# Fitting a Minibinder to a PARP-Type Domain-Containing Protein

A surface that mixes exposed aromatic rings with charged side chains poses a double problem. A binder must cover the nonpolar patches while leaving each polar group either a partner or access to water. The site considered here, on a PARP-type domain-containing protein from Pseudomonadota, combines tryptophan-rich loops, hydrophobic strands and a helix bearing several arginines.

Target sequence: MNFSIKVRVPSRAEASAHLKQPGEAVIVDRKGPRWLIMLCPCGCGSELPVNLDRRTGPAWRLYESPKGASVYPSVWRDTDCKSHFIILRNKILLFGPRGDDWWLDEEELGESELRDRVLETLSAREQSIEEISDRIAGSVPWDVLRCCRKLCRNGKAIEGSDLSKGRFRRR

Starting minibinder, 72 residues: MKGTAEVKYNKEKKRVELILLAENFQGKPKKQTIILSVSTEKARKKAIQALVLLSADYGIDELEDVIEKLKQ

This is the structural model for those sequences.
């Protein structure tokens, strides 16, 4: 399923008029992104508010690049259709019985070049995949994680234990 | 994150399932079932890809045993 940001608007009240089909989204931008409002990809008709504003509490991260927009982490609804999906490079990866056939081609990701940049970004201090991704333009946390785990297998990085799982440092 | 993943045979539905247990972004416990019907290599590849991606989201422990079971 395709993900598309149709328009940016200054208020949430303006969002609904732009949402016609599942997977369409509107960004509410008021001194920076505040919300991503989207039609649920399952087709139930719900408008989903995805918080982008870290000042107001836990927030998803929006990544934009020439390869498309991504939203990290997955959206896993508590109510209604209880849909669970990933938004990655203008694609919606919908889980469950209504999910479309989808997959990612690893060759499109340029993994070896990214892996070198991840290695350069690692330090003696542990960093989360989100922190590493923020320092590498055009990267997303899912790709960074794959690179970090390969660096660990090659003996060049160390993943933290227990509470530090998902955090990486240079060996 | 405290995610776990496991492959189970569902006797009632006569199918293999990949079951993910995790807390969502709001801290609510959730269960995702991915059906690994007896069908295709495509279904197994999709399940492996989903598991790898979700391991980033939910801090699921190293899943090499689970991935090996999916590759058969």
């Amino acid at each position: 399923m395709n993900f598309s940001i149709k328009v940016r608007v200054p208020s949430r009240a303006e969002a609904s008029a732009h949402l016609k089909q599942p997977g369409e989204a509107v960004i509410v931008d008021r001194k920076g992104p505040r919300w991503l409002i989207m039609l649920c990809p399952c087709g139930c008709g719900s408008e989903l508010p995805v918080n982008l504003d870290r000042r107001t509490g836990p927030a998803w991260r929006l990544y934009e690049s020439p390869k498309g927009a991504s939203v990290y982490p997955s959206v896993w609804r508590d109510t209604d259709c209880k849909s669970h999906f990933i938004i990655l490079r203008n694609k919606i990866l919908l889980f469950g019985p209504r999910g479309d056939d989808w997959w990612l081609d690893e060759e499109e990701l340029g993994e070896s070049e990214l892996r070198d940049r991840v290695l350069e970004t690692l330090s003696a201090r542990e960093q989360s995949i989100e922190e590493i991704s923020d320092r590498i333009a055009g990267s997303v946390p899912w790709d960074v994680l794959r690179c970090c785990r390969k660096l660990c297998r090659n003996g060049k990085a160390i993943e933290g234990s227990d509470l530090s799982k998902g955090r990486f440092r240079r060996r | 994150m405290k995610g776990t993943a496991e492959v189970k045979y569902n006797k009632e539905k006569k199918r293999v399932e990949l079951i993910l247990l995790a807390e969502n972004f709001q801290g609510k416990p959730k269960k995702q079932t991915i059906i690994l019907s007896v069908s295709t290599e495509k279904a197994r590849k999709k399940a492996i890809q989903a598991l790898v991606l979700l391991s980033a989201d939910y801090g699921i422990d190293e899943l090499e045993d689970v991935i090996e079971k999916l590759k058969q």

All structures and binding effects here are computed predictions, not measurements.

At the start, the binder's second and third strands lie against target Trp76, and the loop between them reaches target Trp60. Its first helix runs past target Phe95, Leu104 and Trp142. Each round makes one or more swaps in the running best, initially the starting design, and compares the variant with it. Swaps always refer to binder residues.

## Round 1: Ala22Met and Ser55Glu

The Ala22Met, Ser55Glu variant is predicted to bind the target far worse. Binder Ala22, on the second strand, only grazes target Trp76, while binder Ser55, on the first helix, hydrogen-bonds to target Arg149. Glutamate might seem a natural partner for arginine, but the variant cannot be placed reliably, so contacts do not explain the loss. Neither swap is kept.

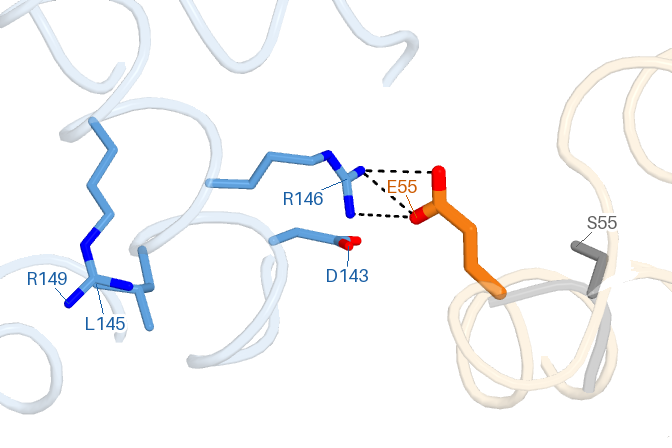
Ser55Glu near target Asp143, Leu145, Arg146 and Arg149, with the old side chain gray, the new one orange and target residues blue. These views use one predicted model apiece and draw its polar contacts as dashes; the text goes by what most predictions agree on, which may be fewer bonds.

## Round 2: Leu20Phe, Asp57Lys and Asp61Leu

The Leu20Phe, Asp57Lys, Asp61Leu variant shows reduced predicted binding. In the running best, binder Leu20 rests on target Trp76, binder Asp57 hydrogen-bonds to target Ser74 and Trp142, and binder Asp61 forms a salt bridge with target Lys165. The variant's binding mode is uncertain. Removing two acids and adding a lysine near a basic helix may be unfavorable, though no swap is isolated. The starting design stands.

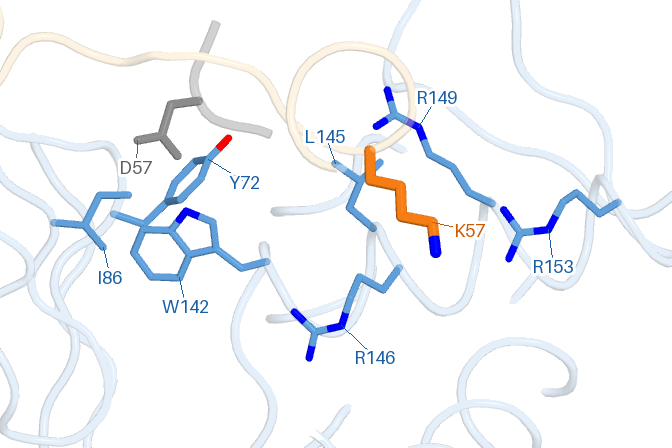
Asp57Lys laid onto the earlier design's pose, near target Tyr72, Trp142, Arg146 and Arg149.

## Round 3: Leu21His, Thr33Glu and Leu53Tyr

Against the running best, the combination of Leu21His, Thr33Glu and Leu53Tyr likely wins on predicted binding, and by a wide margin. On the binder's first helix, Leu53 touches target Ile86, Leu104 and Trp142. Tyrosine keeps these partners and extends to target Leu88 and Leu93, although a backbone hydrogen bond to target Trp142 disappears.

On the binder's strands, position 21 makes no lasting contact before or after, and Glu33 only brushes target Gly96 and Pro97. Fuller coverage of the hydrophobic patch by the ring is a plausible explanation, but the gain belongs to the set. All three swaps are carried forward.

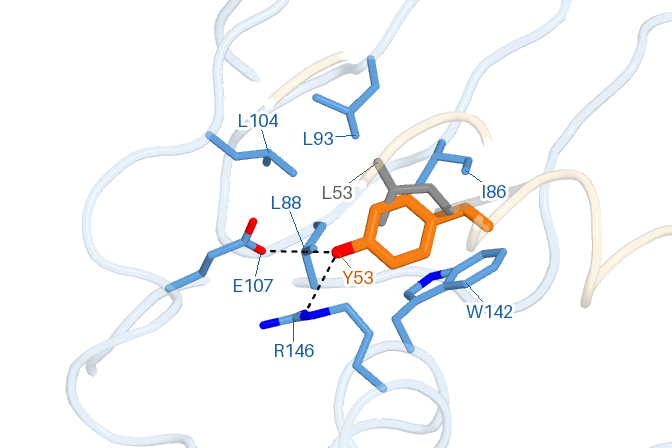
Leu53Tyr among target Ile86, Leu88, Leu93, Leu104 and Trp142.

## Round 4: Phe25Pro, Gln26Leu and Lys30Met

Together, Phe25Pro, Gln26Leu and Lys30Met greatly weaken predicted binding. In the binder's loop, Phe25 covers target Pro58, Ala59, Trp60 and Pro73. Proline no longer reaches the first of these, while leucine at position 26 stays against target Trp60. Methionine cannot reproduce the hydrogen bond from binder Lys30 to the backbone of target Arg77, and binder Asn24 loses its bonds to target Trp76 and Asp78. Both packing and polar anchoring seem to suffer, and the swaps are dropped.

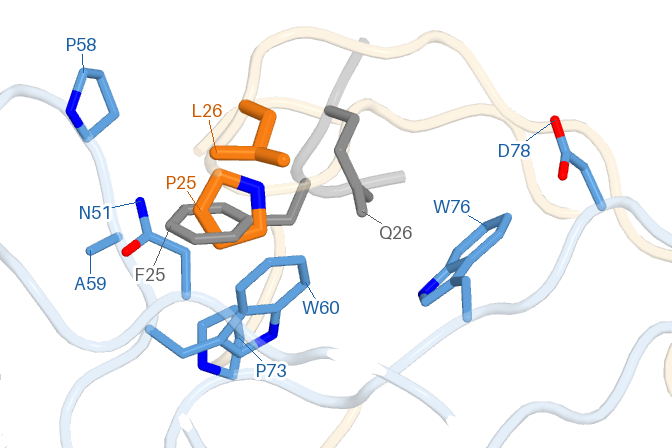
Phe25Pro and Gln26Leu beside target Pro58, Ala59, Trp60 and Pro73.

## Round 5: Leu36Met and Tyr53Glu

With Leu36Met and Tyr53Glu, modelled binding is probably much looser than in the running best. Binder Leu36 has no consistent target partner, whereas binder Tyr53 occupies the hydrophobic patch around target Ile86 and Leu104. No dependable complex emerges, but burying a carboxylate there would be costly, which makes position 53 the likelier cause. Both swaps are discarded.

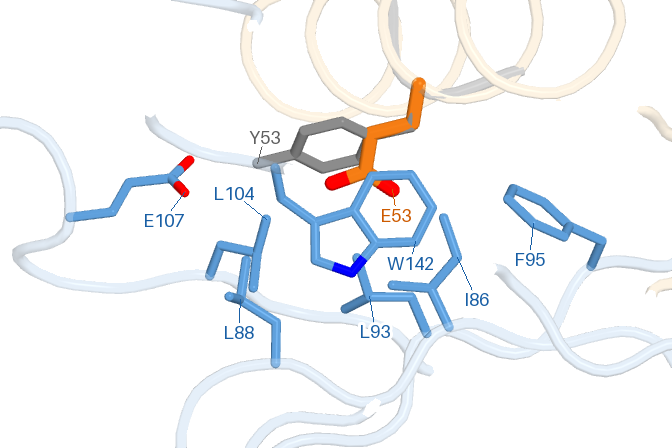
Tyr53Glu laid onto the earlier design's pose, among target Ile86, Leu88, Leu104, Glu107 and Trp142.

## Round 6: Ile34Gln

The Ile34Gln variant is predicted to bind the target worse. Isoleucine, on the binder's third strand, lies against target Phe95. Glutamine keeps that contact and adds a hydrogen bond to the backbone of target Gly96. Elsewhere, however, binder Phe25 loses touch with target Ala59 and Pro73. The new bond may not repay that loss and the cost of stripping water from an amide. Isoleucine stays.

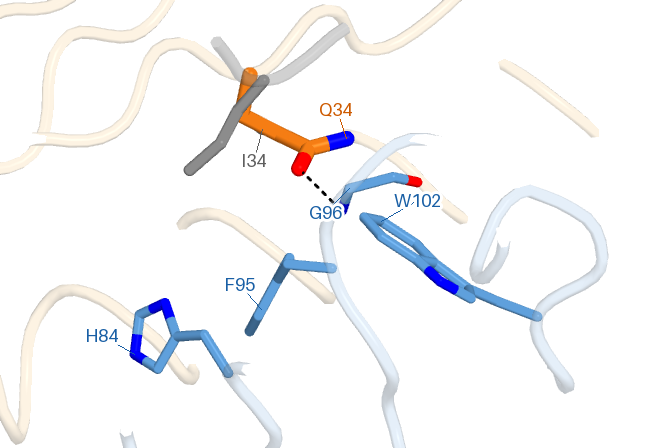
Ile34Gln near target His84, Phe95, Gly96 and Trp102.

## Round 7: Phe25Pro and Tyr58Leu

The Phe25Pro, Tyr58Leu variant shows sharply reduced predicted binding. Binder Tyr58, on the first helix, sets its ring against target Trp76 and His84 and hydrogen-bonds to target Ser74 and His84. Leucine, lacking both ring and hydroxyl, retains only the tryptophan contact. Binder Pro25 leaves the patch that phenylalanine covers, and the whole binder shifts. Two anchors appear to fail together, and neither swap is retained.

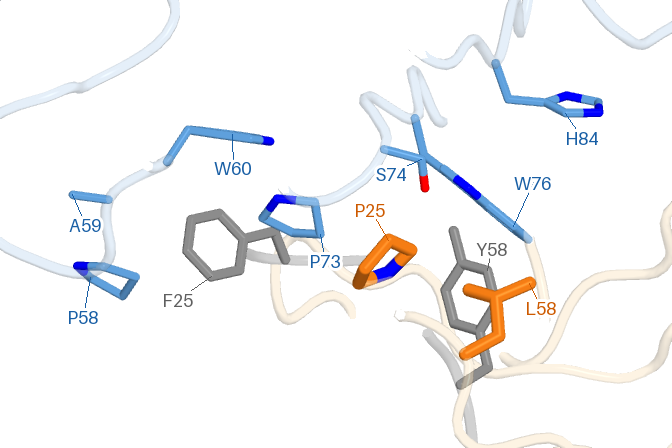
Tyr58Leu and Phe25Pro with target Trp60, Pro73, Ser74, Trp76 and His84.

## Round 8: Gln26Trp, Gln32Val and Tyr58Pro

Against the running best, the set Gln26Trp, Gln32Val and Tyr58Pro likely loses heavily on predicted binding. Binder Gln26 touches target Trp60, and binder Gln32 and Tyr58 both hydrogen-bond to target His84. Valine and proline side chains cannot supply those bonds, and proline may also distort the helix. Without a trustworthy pose for the variant, these reasons remain inferences. The running best is unchanged.

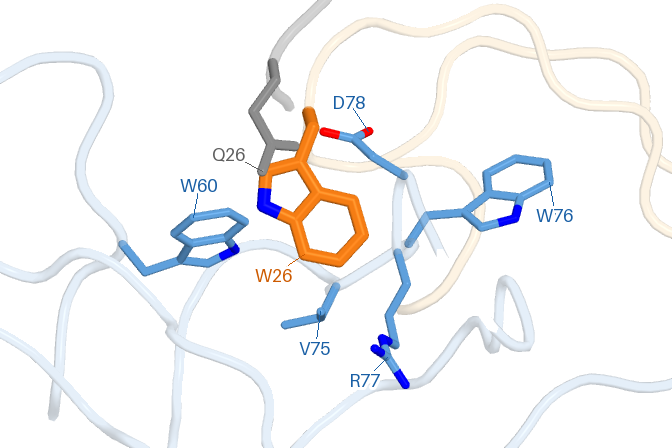
Gln26Trp laid onto the earlier design's pose, near target Trp60, Val75, Trp76 and Arg77.

## Round 9: Gln26Leu, Val52Ile and Lys71Glu

Gln26Leu, Val52Ile and Lys71Glu leave predicted binding essentially unchanged. Binder Leu26 keeps target Trp60 and adds target Pro58, while binder Ile52 meets target Arg146 just as valine does. On the binder's second helix, Lys71Glu removes a positive charge near target Arg153, but the glutamate scarcely reaches that arginine. These positions seem tolerant of such changes, unless opposing effects cancel. The swaps are not carried forward.

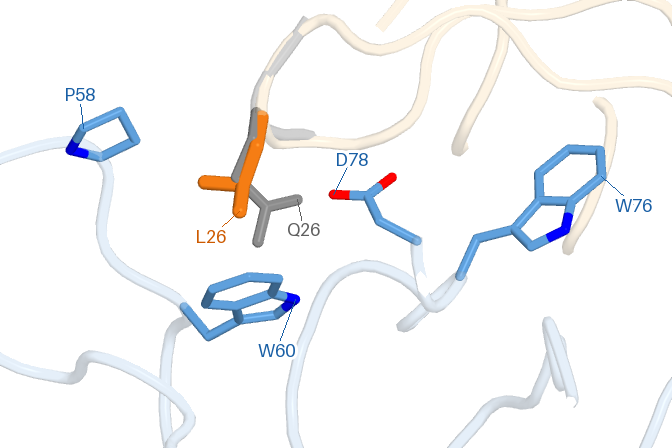
Gln26Leu near target Pro58, Trp60, Trp76 and Asp78.

## Round 10: Met1Trp and Lys30Trp

With Met1Trp and Lys30Trp, modelled binding is probably far looser. Binder Met1 touches target Pro73, and tryptophan adds contacts with target Trp60 and Trp76 and hydrogen bonds to target Ser74. Yet position 30 gives up its bond to the backbone of target Arg77, and target Trp76 loses both packing from binder Leu20 and a hydrogen bond from binder Asn24. The bulky rings apparently displace more useful interactions than they create. Both are dropped.

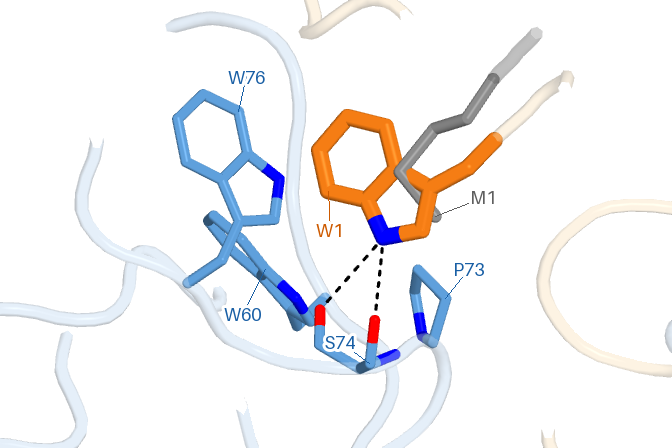
Met1Trp beside target Trp60, Pro73, Ser74 and Trp76.

## Round 11: Asp61Trp

The Asp61Trp variant is predicted to bind the target better. Aspartate, on the binder's second helix, forms a salt bridge with target Lys165. Tryptophan gives up the charge pair and lies against target Leu145, Lys165 and Gly166, while binder Glu64 gains contact with target Arg149. An exposed salt bridge is often worth little because water competes for both charges, so a broad ring may contribute more here. The swap joins the running best.

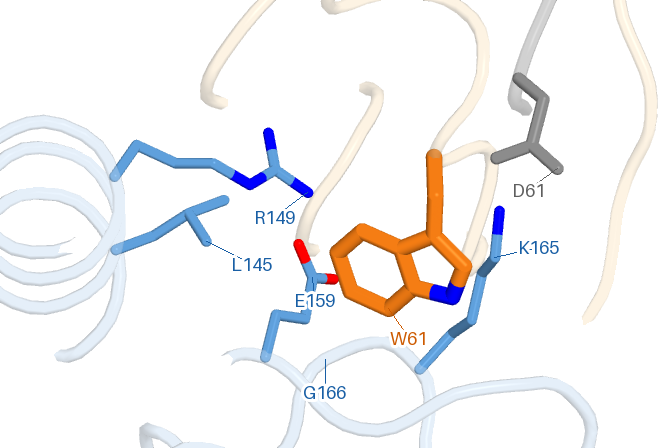
Asp61Trp with target Leu145, Arg149, Glu159, Lys165 and Gly166.

## Round 12: Phe25Thr

The Phe25Thr variant shows greatly reduced predicted binding. The small, polar threonine holds none of phenylalanine's contacts with target Pro58, Ala59, Trp60 and Pro73. Neighboring binder Asn24 also loses its hydrogen bonds to target Trp76 and Asp78. This swap isolates position 25 and suggests that the ring both covers a nonpolar patch and steadies its neighbor, consistent with the two proline-containing variants at this position. Phenylalanine stays.

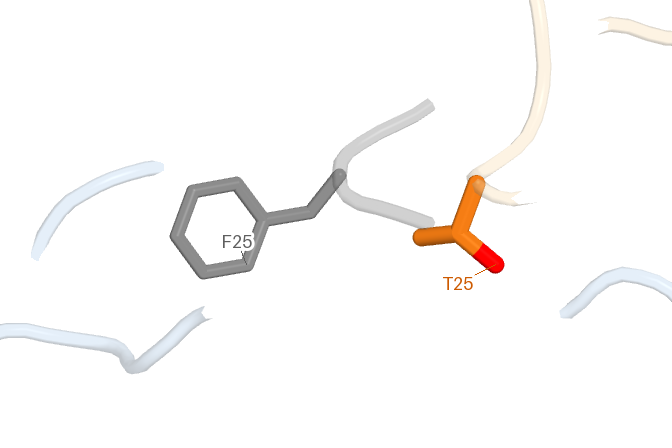
Phe25Thr, with the old binder laid onto the new pose and no target residue close enough to draw.

## Round 13: Gln32Met

Against the running best, Gln32Met likely loses on predicted binding by a large margin. Glutamine, on the binder's third strand, fits against target Trp76, His84 and Phe95, hydrogen-bonding to the histidine and to the phenylalanine's backbone. Methionine still touches the first two but loses the hydrogen bonds and the contact with target Phe95. Because the side chains are similar in size, the amide is probably what matters. Glutamine is retained.

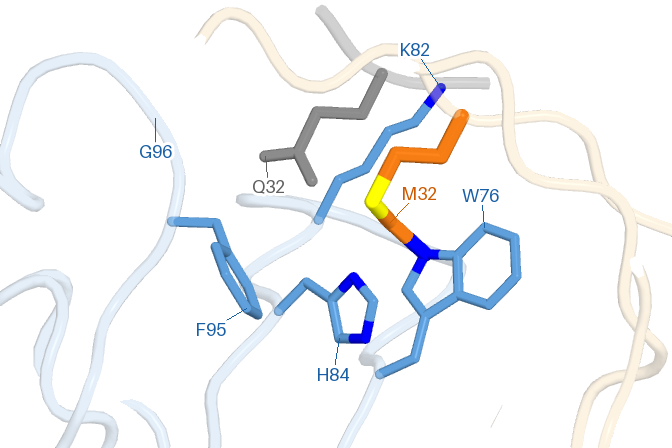
Gln32Met among target Trp76, Lys82, His84, Phe95 and Gly96.

## Round 14: Glu33Arg

Glu33Arg severely weakens predicted binding. Binder Glu33 makes only glancing contact with target Gly96 and Pro97, and the arginine variant has no well-defined placement, so the contacts offer no explanation. Charge reversal could affect the binder's own fold or its longer-range electrostatics. Glutamate stays.

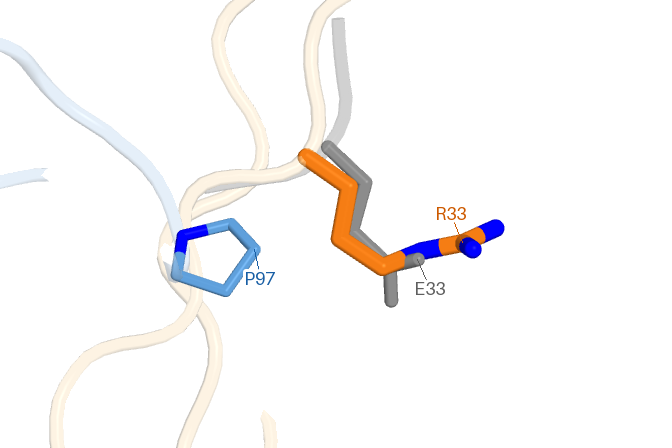
Glu33Arg near target Pro97.

## Round 15: Ile35Asn and Asp57Tyr

With Ile35Asn and Asp57Tyr, modelled binding is probably tighter than in the running best. At binder position 57, tyrosine surrenders aspartate's hydrogen bonds to target Ser74 and Trp142 and settles among target Tyr72, Pro73, Trp142 and Leu145. These largely nonpolar neighbors plausibly suit a ring better than a charge, whether aspartate or the earlier lysine. Binder Asn35 preserves isoleucine's backbone hydrogen bond to target Gly96 and its contact with target Pro97. The swaps are not tested separately, and both are carried forward.

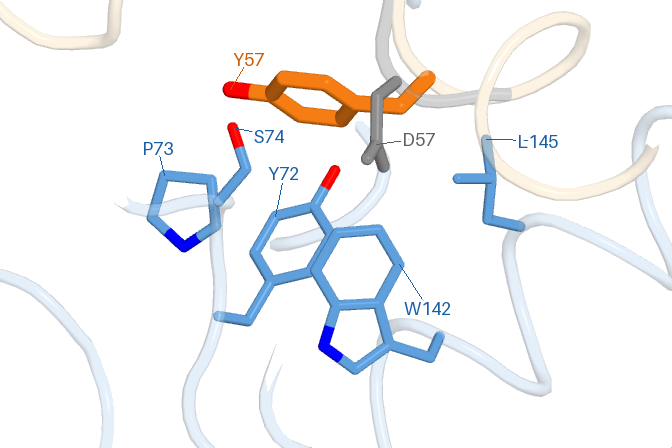
Asp57Tyr among target Tyr72, Pro73, Ser74, Trp142 and Leu145, with the old binder laid onto the new pose.

## Round 16: Phe25Gly, Ala50Leu and Ala56Tyr

The Phe25Gly, Ala50Leu, Ala56Tyr variant is predicted to bind the target far worse. Both helix positions gain contacts: binder Leu50 presses on target Leu93 and Phe95, which alanine only skims, and binder Tyr56 adds hydrogen bonds to target Arg149 and Glu159. Glycine, however, nearly vacates the patch around target Trp60, and the binder shifts, losing its bonds to the backbones of target Arg77 and Gly96. The missing ring is a likely cause, though added helix bulk may contribute. None is kept.

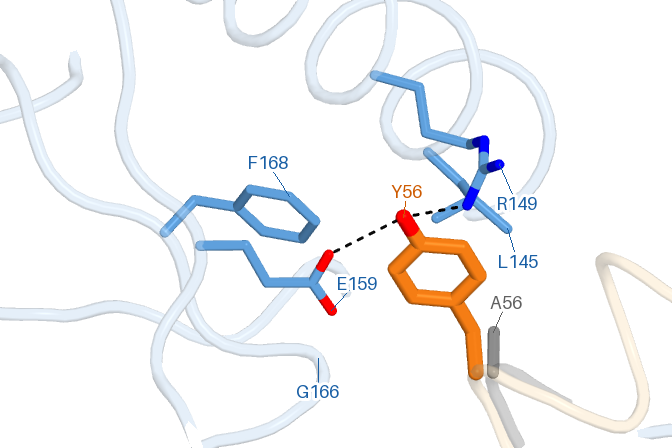
Ala56Tyr near target Leu145, Arg149, Glu159 and Phe168, with the old binder laid onto the new pose.

## Round 17: Tyr53Trp, Leu54Ile and Ala56Val

The Tyr53Trp, Leu54Ile, Ala56Val variant shows much reduced predicted binding. Binder Trp53 loses tyrosine's contacts with target Ile86 and Trp142, binder Ile54 remains on target Phe95, and binder Val56 leaves target Leu145 for Arg146. The larger ring may fit poorly, and two β-branched residues may destabilize the helix. The running best stands.

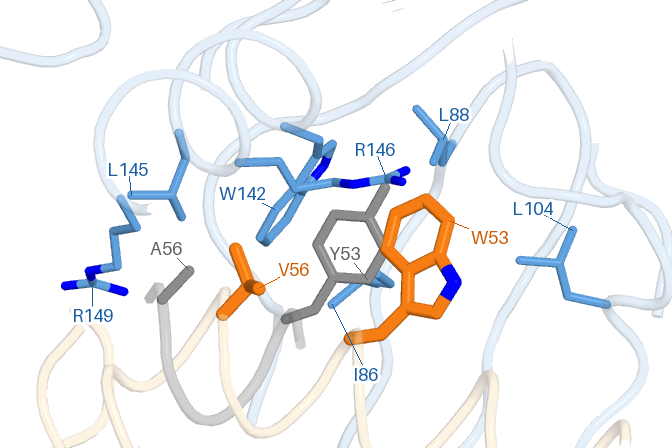
Tyr53Trp and Ala56Val with target Ile86, Leu88, Trp142, Leu145 and Arg146.

## What the target asks of a binder

The overall best is the round 15 design, which is predicted to bind far better than the start. It carries Leu21His, Thr33Glu, Ile35Asn, Leu53Tyr, Asp57Tyr and Asp61Trp.

Final sequence: MKGTAEVKYNKEKKRVELILHAENFQGKPKKQEINLSVSTEKARKKAIQALVYLSAYYGIWELEDVIEKLKQ

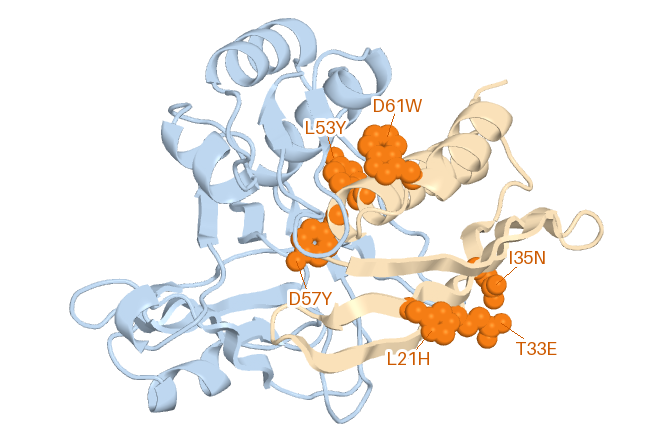
The final complex, with the target pale blue, the binder pale orange and side chains that differ from the start shown as orange spheres.

The predictions favor aromatic side chains at several distinct places on the binder. Phe25 covers the patch around target Trp60. Tyr53 lies over target Ile86, Leu88 and Leu104, and Tyr57 meets target Tyr72 and Trp142, although each tyrosine's support comes from combined swaps. Tryptophan is favored over aspartate at binder position 61, but its partners vary: in the final complex it rests on target Arg149, Cys152 and Arg153 and hydrogen-bonds to target Glu159.

Around target Trp76 and His84, the predictions favor side chains that both pack and hydrogen-bond. The case is clearest for binder Gln32 and less direct for binder Asn24, Lys30 and Tyr58. Nearby on the binder, glutamate is preferred to arginine at position 33, and isoleucine to glutamine at 34.

The changes to avoid, by these predictions, are shrinking binder position 25, removing the amide at 32, and probably placing a charge at 53 or crowding the interface with bulk that displaces existing anchors.